# Tuning a minibinder against a bacterial nucleotidyltransferase domain protein

The target is a bacterial polymerase beta nucleotidyltransferase domain-containing protein, or possibly one domain of it: MGLKTFDISLWEKAIEDEYKKREKERLEILQKSVKTLKTYFKGKGVRRVFLAGSILEEGRFYPFSDIDVVVDGPIEGYFKTLSELEELLERSVDLIELEKCKFKDCIEKKGLKII

The starting design is a helical minibinder of 81 residues: SQEKVLRIADAIEIGLHQLLALGAAPASEVESRIREARDIANSPKAEPLDLAILAHEIFREKNREVYSSLFATIDEILQSN

On the target, the site has a helical face carrying Ile8, Trp11, Glu12, Ile15, Glu18, Tyr19 and Arg22, with Phe6 just before it, and a loop carrying Arg60, Tyr62 and Phe64. Binder helices 3 and 4 cover the helical face, while helix 2 and the loop after it meet the target's loop.

Every structure and effect described here comes from a prediction model, and binding has not been measured. Each step makes one or two swaps in the working design, meaning the best binder so far.

## The target's loop and helical face

What happens with S43H/A72Q? Binder Ser43, in the loop after helix 2, only grazes target Phe64, and Ala72 on helix 4 rests against target Phe6.

Computed binding goes up sharply, and both swaps enter the working design. His43 packs against target Phe64, Gln72 stays on target Phe6, and binder Glu57 gains a salt bridge to target Arg60. A histidine ring plausibly covers an aromatic neighbour better than serine can, though the credit cannot be assigned to either swap alone.

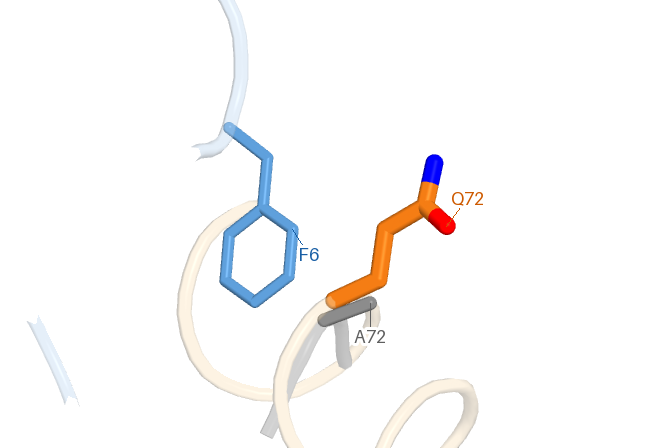
A72Q beside target Phe6, with the old side chain gray, the new one orange and the target's residues blue. Each close-up shows one of several predicted models, with close polar atoms joined by dashes; the discussion ignores those that don't recur across predictions.

How does L49S/D75G fare? Leu49 on binder helix 3 lies against target Glu18, while Asp75 on helix 4 touches target Phe6 and Trp11 and hydrogen-bonds to the latter.

The pair is predicted to be damaging and is set aside. Ser49 merely brushes target Arg22, and Gly75 hardly reaches the two aromatic rings. Both swaps shorten a side chain, so lost packing and the missing hydrogen bond are likely causes.

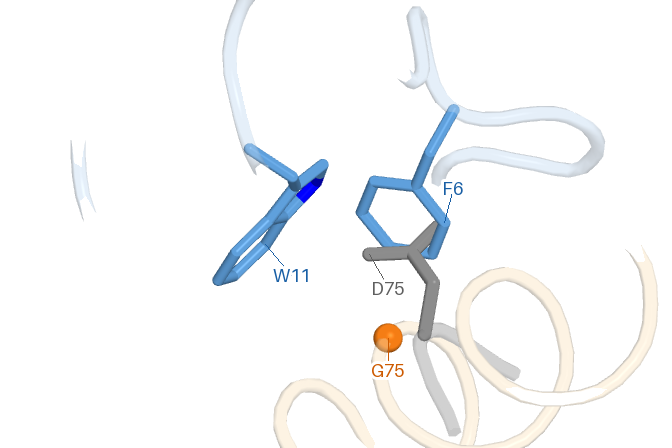
D75G with target Phe6 and Trp11.

What about L54F/E57K, both on helix 3? Binder Leu54 makes only glancing contact with target Tyr62, and Glu57 pairs with target Arg60.

These swaps are predicted to be tolerated, with no real change, so the working design stays as it is. Phe54 remains peripheral, while Lys57 gives up the salt bridge and lies against target Tyr19 and Glu58. The new packing may offset the lost charge pair.

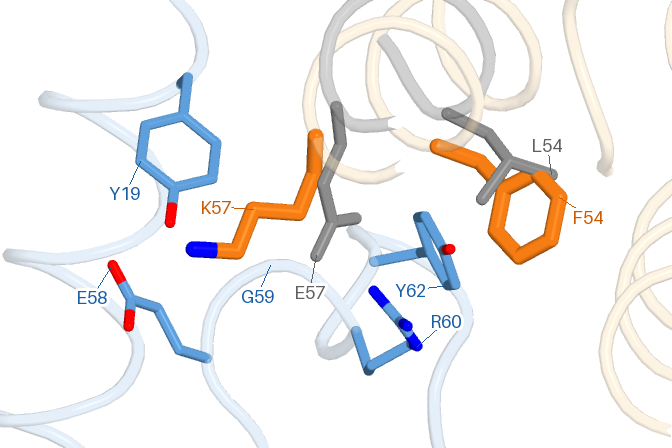
L54F and E57K among target Tyr19, Glu58, Arg60 and Tyr62.

Where does E36R/H43I lead? Glu36 on binder helix 2 packs and forms a salt bridge with target Arg60, and His43 sits on target Phe64.

Computed binding goes down. Arg36 only skims target Tyr62, while Ile43 still meets target Phe64. Reversing a charge beside the target's arginine is a plausible cost, although removing the histidine ring may also matter.

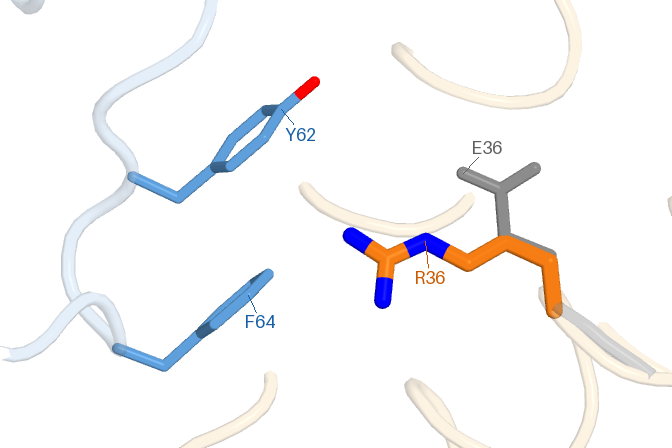
E36R near target Tyr62 and Phe64, with the old binder laid onto the new pose.

## Around the target's Trp11 and Ile15

Does R33Y/D75M shift the balance? Arg33 on binder helix 2 sits near a like charge, target Arg60, and Asp75 holds its hydrogen bond to target Trp11.

Computed binding stays about level, and neither swap is kept. Tyr33 scarcely contacts target Arg60, and Met75 packs against target Asp7 and Trp11 without the hydrogen bond. Relief of charge repulsion at one position could be cancelling a loss at the other.

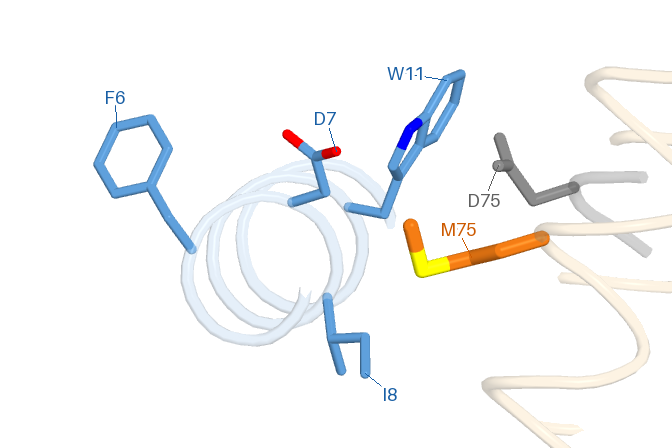
D75M with target Phe6, Asp7, Ile8 and Trp11.

What does L49M do alone? Binder Leu49 packs only against target Glu18.

This swap is predicted to be advantageous and joins the working design. Met49 keeps that contact and extends to target Ala14 and Ile15. Nearby, binder Ala52 settles against target Trp11, and binder Tyr67 gains a hydrogen bond to target Glu12. Methionine's longer, unbranched chain probably reaches a nonpolar patch that leucine cannot.

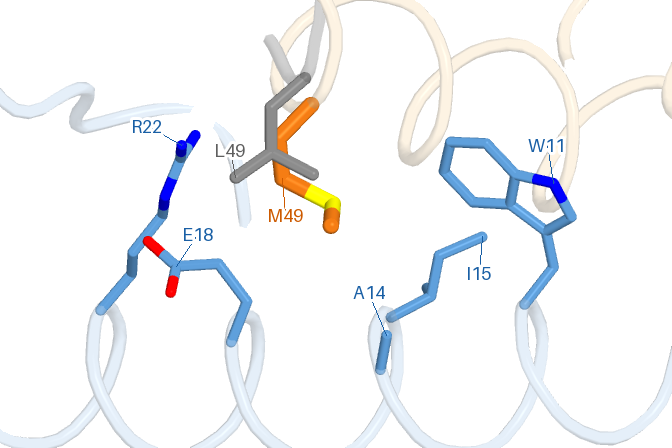
L49M facing target Trp11, Ala14, Ile15, Glu18 and Arg22.

How does the interface respond to A46E/D50L? Ala46, in the binder's loop, lies at the fringe of target Phe64, and Asp50 on helix 3 forms a salt bridge with target Arg22.

The step is predicted to be damaging. Glu46 finds no lasting partner, and Leu50 packs against target Tyr62 and Phe64. Binder Glu47 takes over the salt bridge, but Met49 slips off target Ala14 and Ile15, suggesting that Asp50 may help position helix 3.

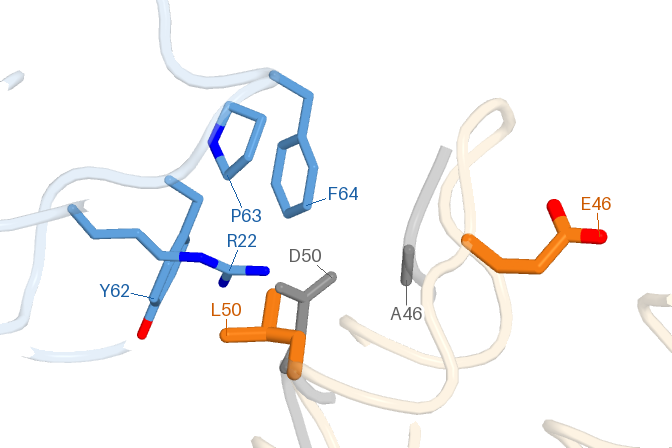
A46E and D50L with target Arg22, Tyr62, Pro63 and Phe64.

What follows from M49S/Q72Y? Binder Met49 spans target Ala14, Ile15 and Glu18, and Gln72 touches target Phe6.

Computed binding goes down steeply. Ser49 makes no consistent contact, Tyr72 lies against target Ile8, and binder Phe71 and Asp75 both lose their packing with target Phe6. Uncovering the methionine's patch probably hurts, and the changes along helix 4 may add to the cost.

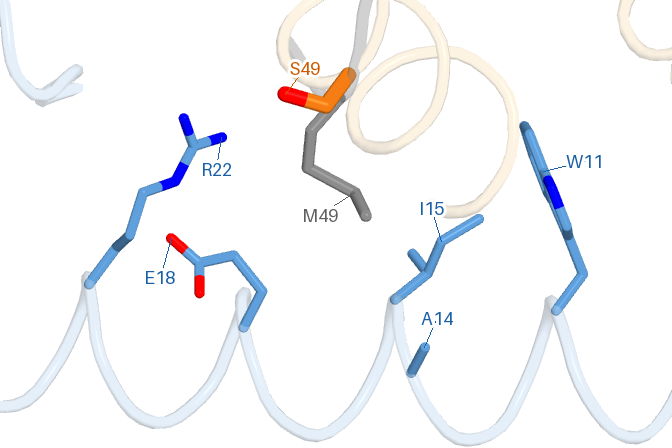
M49S opposite target Trp11, Ala14, Ile15, Glu18 and Arg22.

What if D75M is made by itself? In the working design, Asp75 touches target Phe6 and hydrogen-bonds to target Trp11.

Alone, the swap is predicted to be damaging. Met75 again lies against target Asp7 and Trp11, but it does not replace the hydrogen bond, and binder Met49, Ala52 and Tyr67 each lose some packing. Aspartate seems to suit the tryptophan's ring NH. The earlier neutral result may reflect compensation by R33Y or the different background.

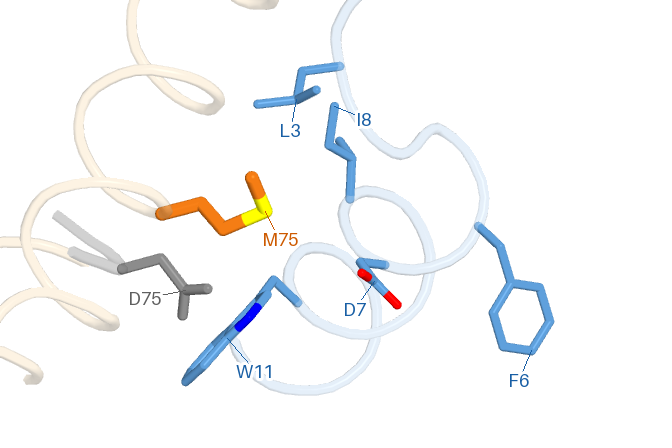
D75M among target Leu3, Phe6, Asp7, Ile8 and Trp11.

## The target's Tyr19 and the neighbouring loop

Which way does E36Q/I53M go? Binder Glu36 pairs with target Arg60, while Ile53 on helix 3 contacts target Ile15, Glu18 and Arg22.

Computed binding goes up, and the working design takes both swaps. Met53 keeps those contacts and adds target Tyr19, whereas Gln36 only brushes target Arg60. A flexible chain may fit this face better, and the lost salt bridge may be dispensable because binder Glu57 pairs with the same arginine. Neither swap is tested separately.

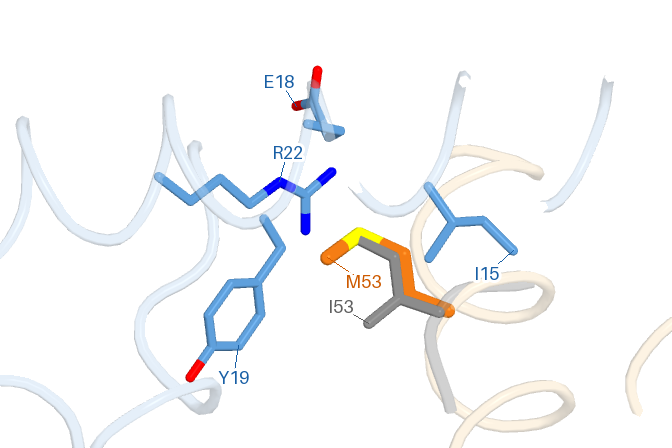
I53M against target Ile15, Glu18, Tyr19 and Arg22.

What comes of H43F/R60D? Binder His43 rests on target Phe64, and the binder's own Arg60, on helix 3, forms a salt bridge with target Glu12.

Together they are predicted to be severely damaging. Phe43 contacts both target Pro63 and Phe64, but Asp60 has no stable partner. The likelier culprit is the charge reversal, which removes a salt bridge and places an acid near the target's glutamate, though this step cannot separate the two.

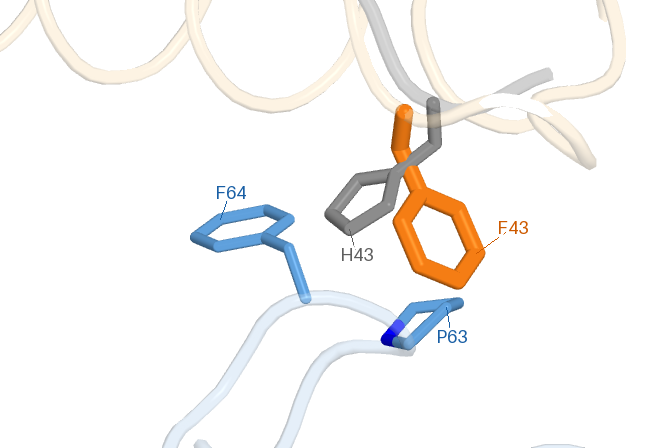
H43F beside target Pro63 and Phe64, with the old binder laid onto the new pose.

And I40L/K45E? Ile40 on binder helix 2 packs against target Tyr62, and Lys45 in the following loop lies along target Phe64.

Here computed binding goes down a long way. Leu40 touches both rings and Glu45 still meets target Phe64, so the local contacts do not explain the drop. Farther off, binder Met49 loses target Ala14 and Ile15, and binder Tyr67 loses its hydrogen bond, hinting at a shift in how the binder sits.

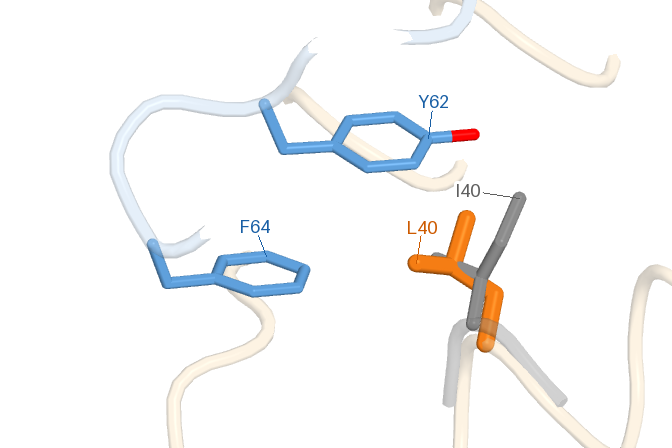
I40L with target Tyr62 and Phe64.

## Binder helices 3 and 4

What is the effect of M49L/D75I? Binder Met49 covers target Ala14, Ile15 and Glu18, and Asp75 engages target Phe6 and Trp11.

This combination is predicted to be strongly damaging. Leu49 reaches only target Glu18, and Ile75 touches both aromatic rings but its side chain cannot hydrogen-bond. Binder Ala52 and Ile74 also come away from target Trp11. Given the earlier single swaps at these positions, both changes probably contribute.

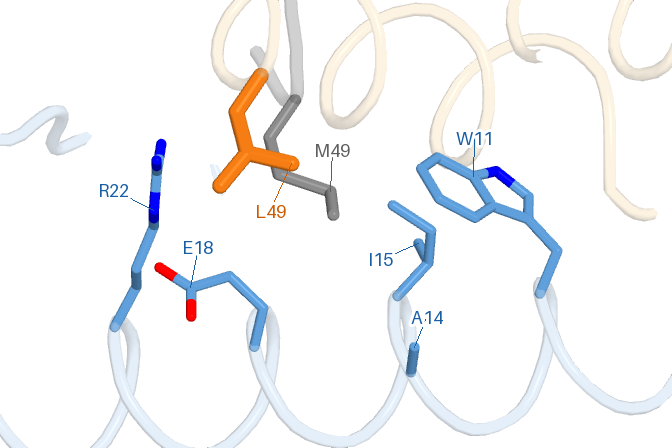
M49L alongside target Trp11, Ala14, Ile15, Glu18 and Arg22.

How does M49T/Q72G compare? It replaces the same methionine, which lies over target Ala14, Ile15 and Glu18, and the glutamine resting on target Phe6.

Computed binding again goes down sharply. Thr49 just grazes target Glu18 and Arg22, and Gly72 has little contact with target Phe6. Both residues appear too small to cover the surfaces left open.

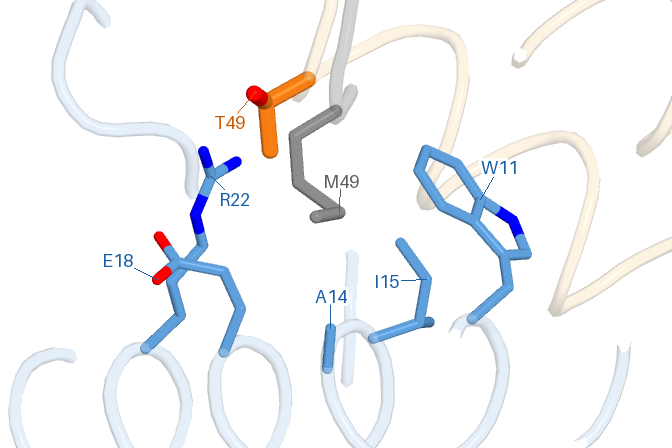
M49T with target Trp11, Ala14, Ile15, Glu18 and Arg22.

What does Q72I/D75R bring to helix 4? Both original residues touch target Phe6, and binder Asp75 also accepts the hydrogen bond from target Trp11.

The step is predicted to be very damaging. Arg75 forms a salt bridge with target Asp7, but Ile72 has no steady contact, and binder Met49 and Tyr67 lose packing. A new charge pair apparently cannot repay the loss of contacts with the target's aromatic rings.

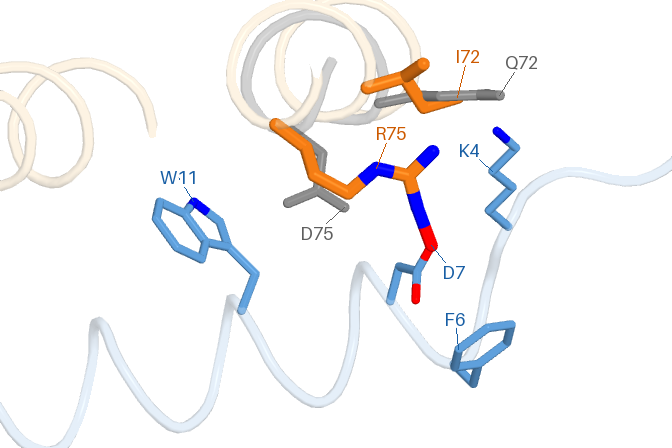
Q72I and D75R near target Lys4, Phe6, Asp7 and Trp11.

How does helix 3 take D50W/A52L? Binder Asp50 pairs with target Arg22, and Ala52 sits against target Trp11.

Computed binding goes down by a wide margin. Trp50 lies on target Pro63 and Phe64, and Leu52 on target Trp11 and Ile15, but binder Ile40 and Ile74 lose their packing. The larger side chains may crowd out their neighbours, on top of the cost of the missing salt bridge.

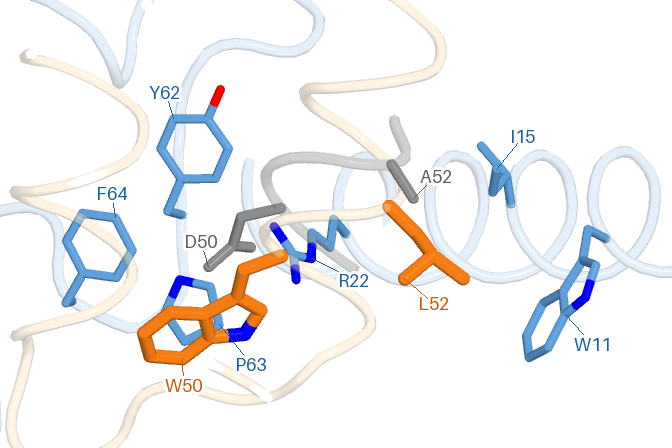
D50W and A52L among target Trp11, Ile15, Arg22, Tyr62, Pro63 and Phe64.

What happens with the pairing A52L/E57D? Binder Ala52 touches target Trp11, and Glu57 bridges to target Arg60.

This pair is predicted to be damaging. Leu52 again reaches target Trp11 and Ile15, and binder Ile74 again loses the tryptophan, which suggests crowding. Asp57 keeps the negative charge but makes no lasting contact, probably because it is one carbon shorter.

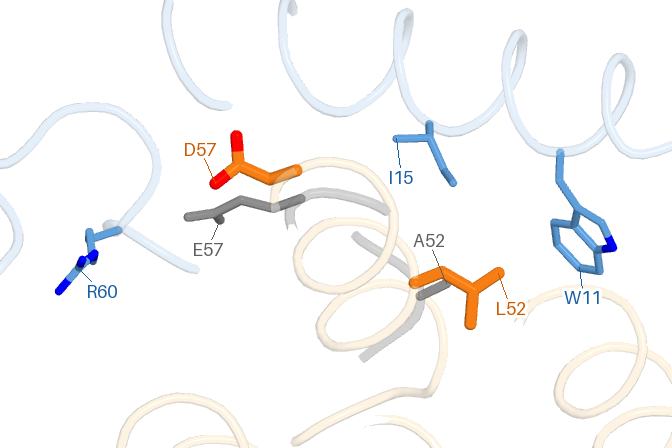
A52L and E57D with target Trp11, Ile15 and Arg60.

## The whole interface

The best design of the series carries E36Q/S43H/L49M/I53M/A72Q, has a confidently predicted interface and stands far above the start in computed binding: SQEKVLRIADAIEIGLHQLLALGAAPASEVESRIRQARDIANHPKAEPMDLAMLAHEIFREKNREVYSSLFQTIDEILQSN

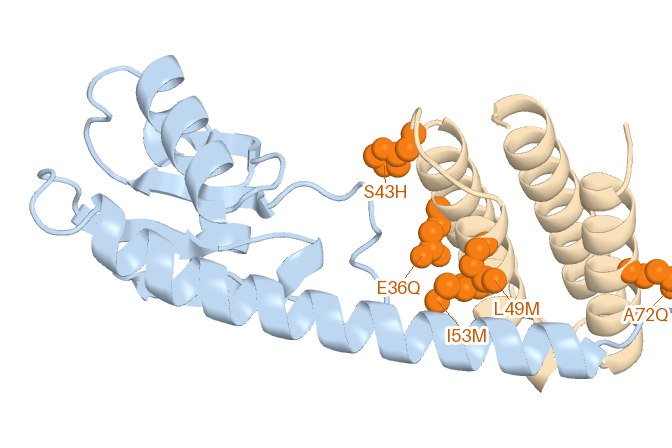
The whole final complex, with the target pale blue, the binder pale orange and the side chains that differ from the start as orange spheres.

Against the target's helical face, the predictions favor long, flexible, nonpolar side chains. Binder Met49 over target Ala14, Ile15 and Glu18 is the clearest case, since a single swap supports it. Met53 reaching target Tyr19, His43 on target Phe64 and Gln72 on target Phe6 are favored too, though each arrives as part of a pair. Around target Trp11, the preferred arrangement is a small binder residue at 52, hydrophobic packing from Phe71, Ile74 and Leu78, and a hydrogen bond accepted by Asp75.

The predictions also favor matched charges: binder Asp50 with target Arg22, and binder Arg60 with target Glu12. The salt bridges to target Arg60 look more negotiable. Binder Ile40 and Lys45 are best left against the target's aromatic loop, since changing them together is predicted to be costly.

The changes to avoid, on this computed evidence, are short or branched residues at binder position 49, loss of the hydrogen bond at 75, added bulk at 50 or 52, and charge reversal at 36, 45 or 60, although most appear only in paired swaps. Several disfavored variants gain contacts at the swapped position while losing them elsewhere, so each swap has to be judged across the whole interface.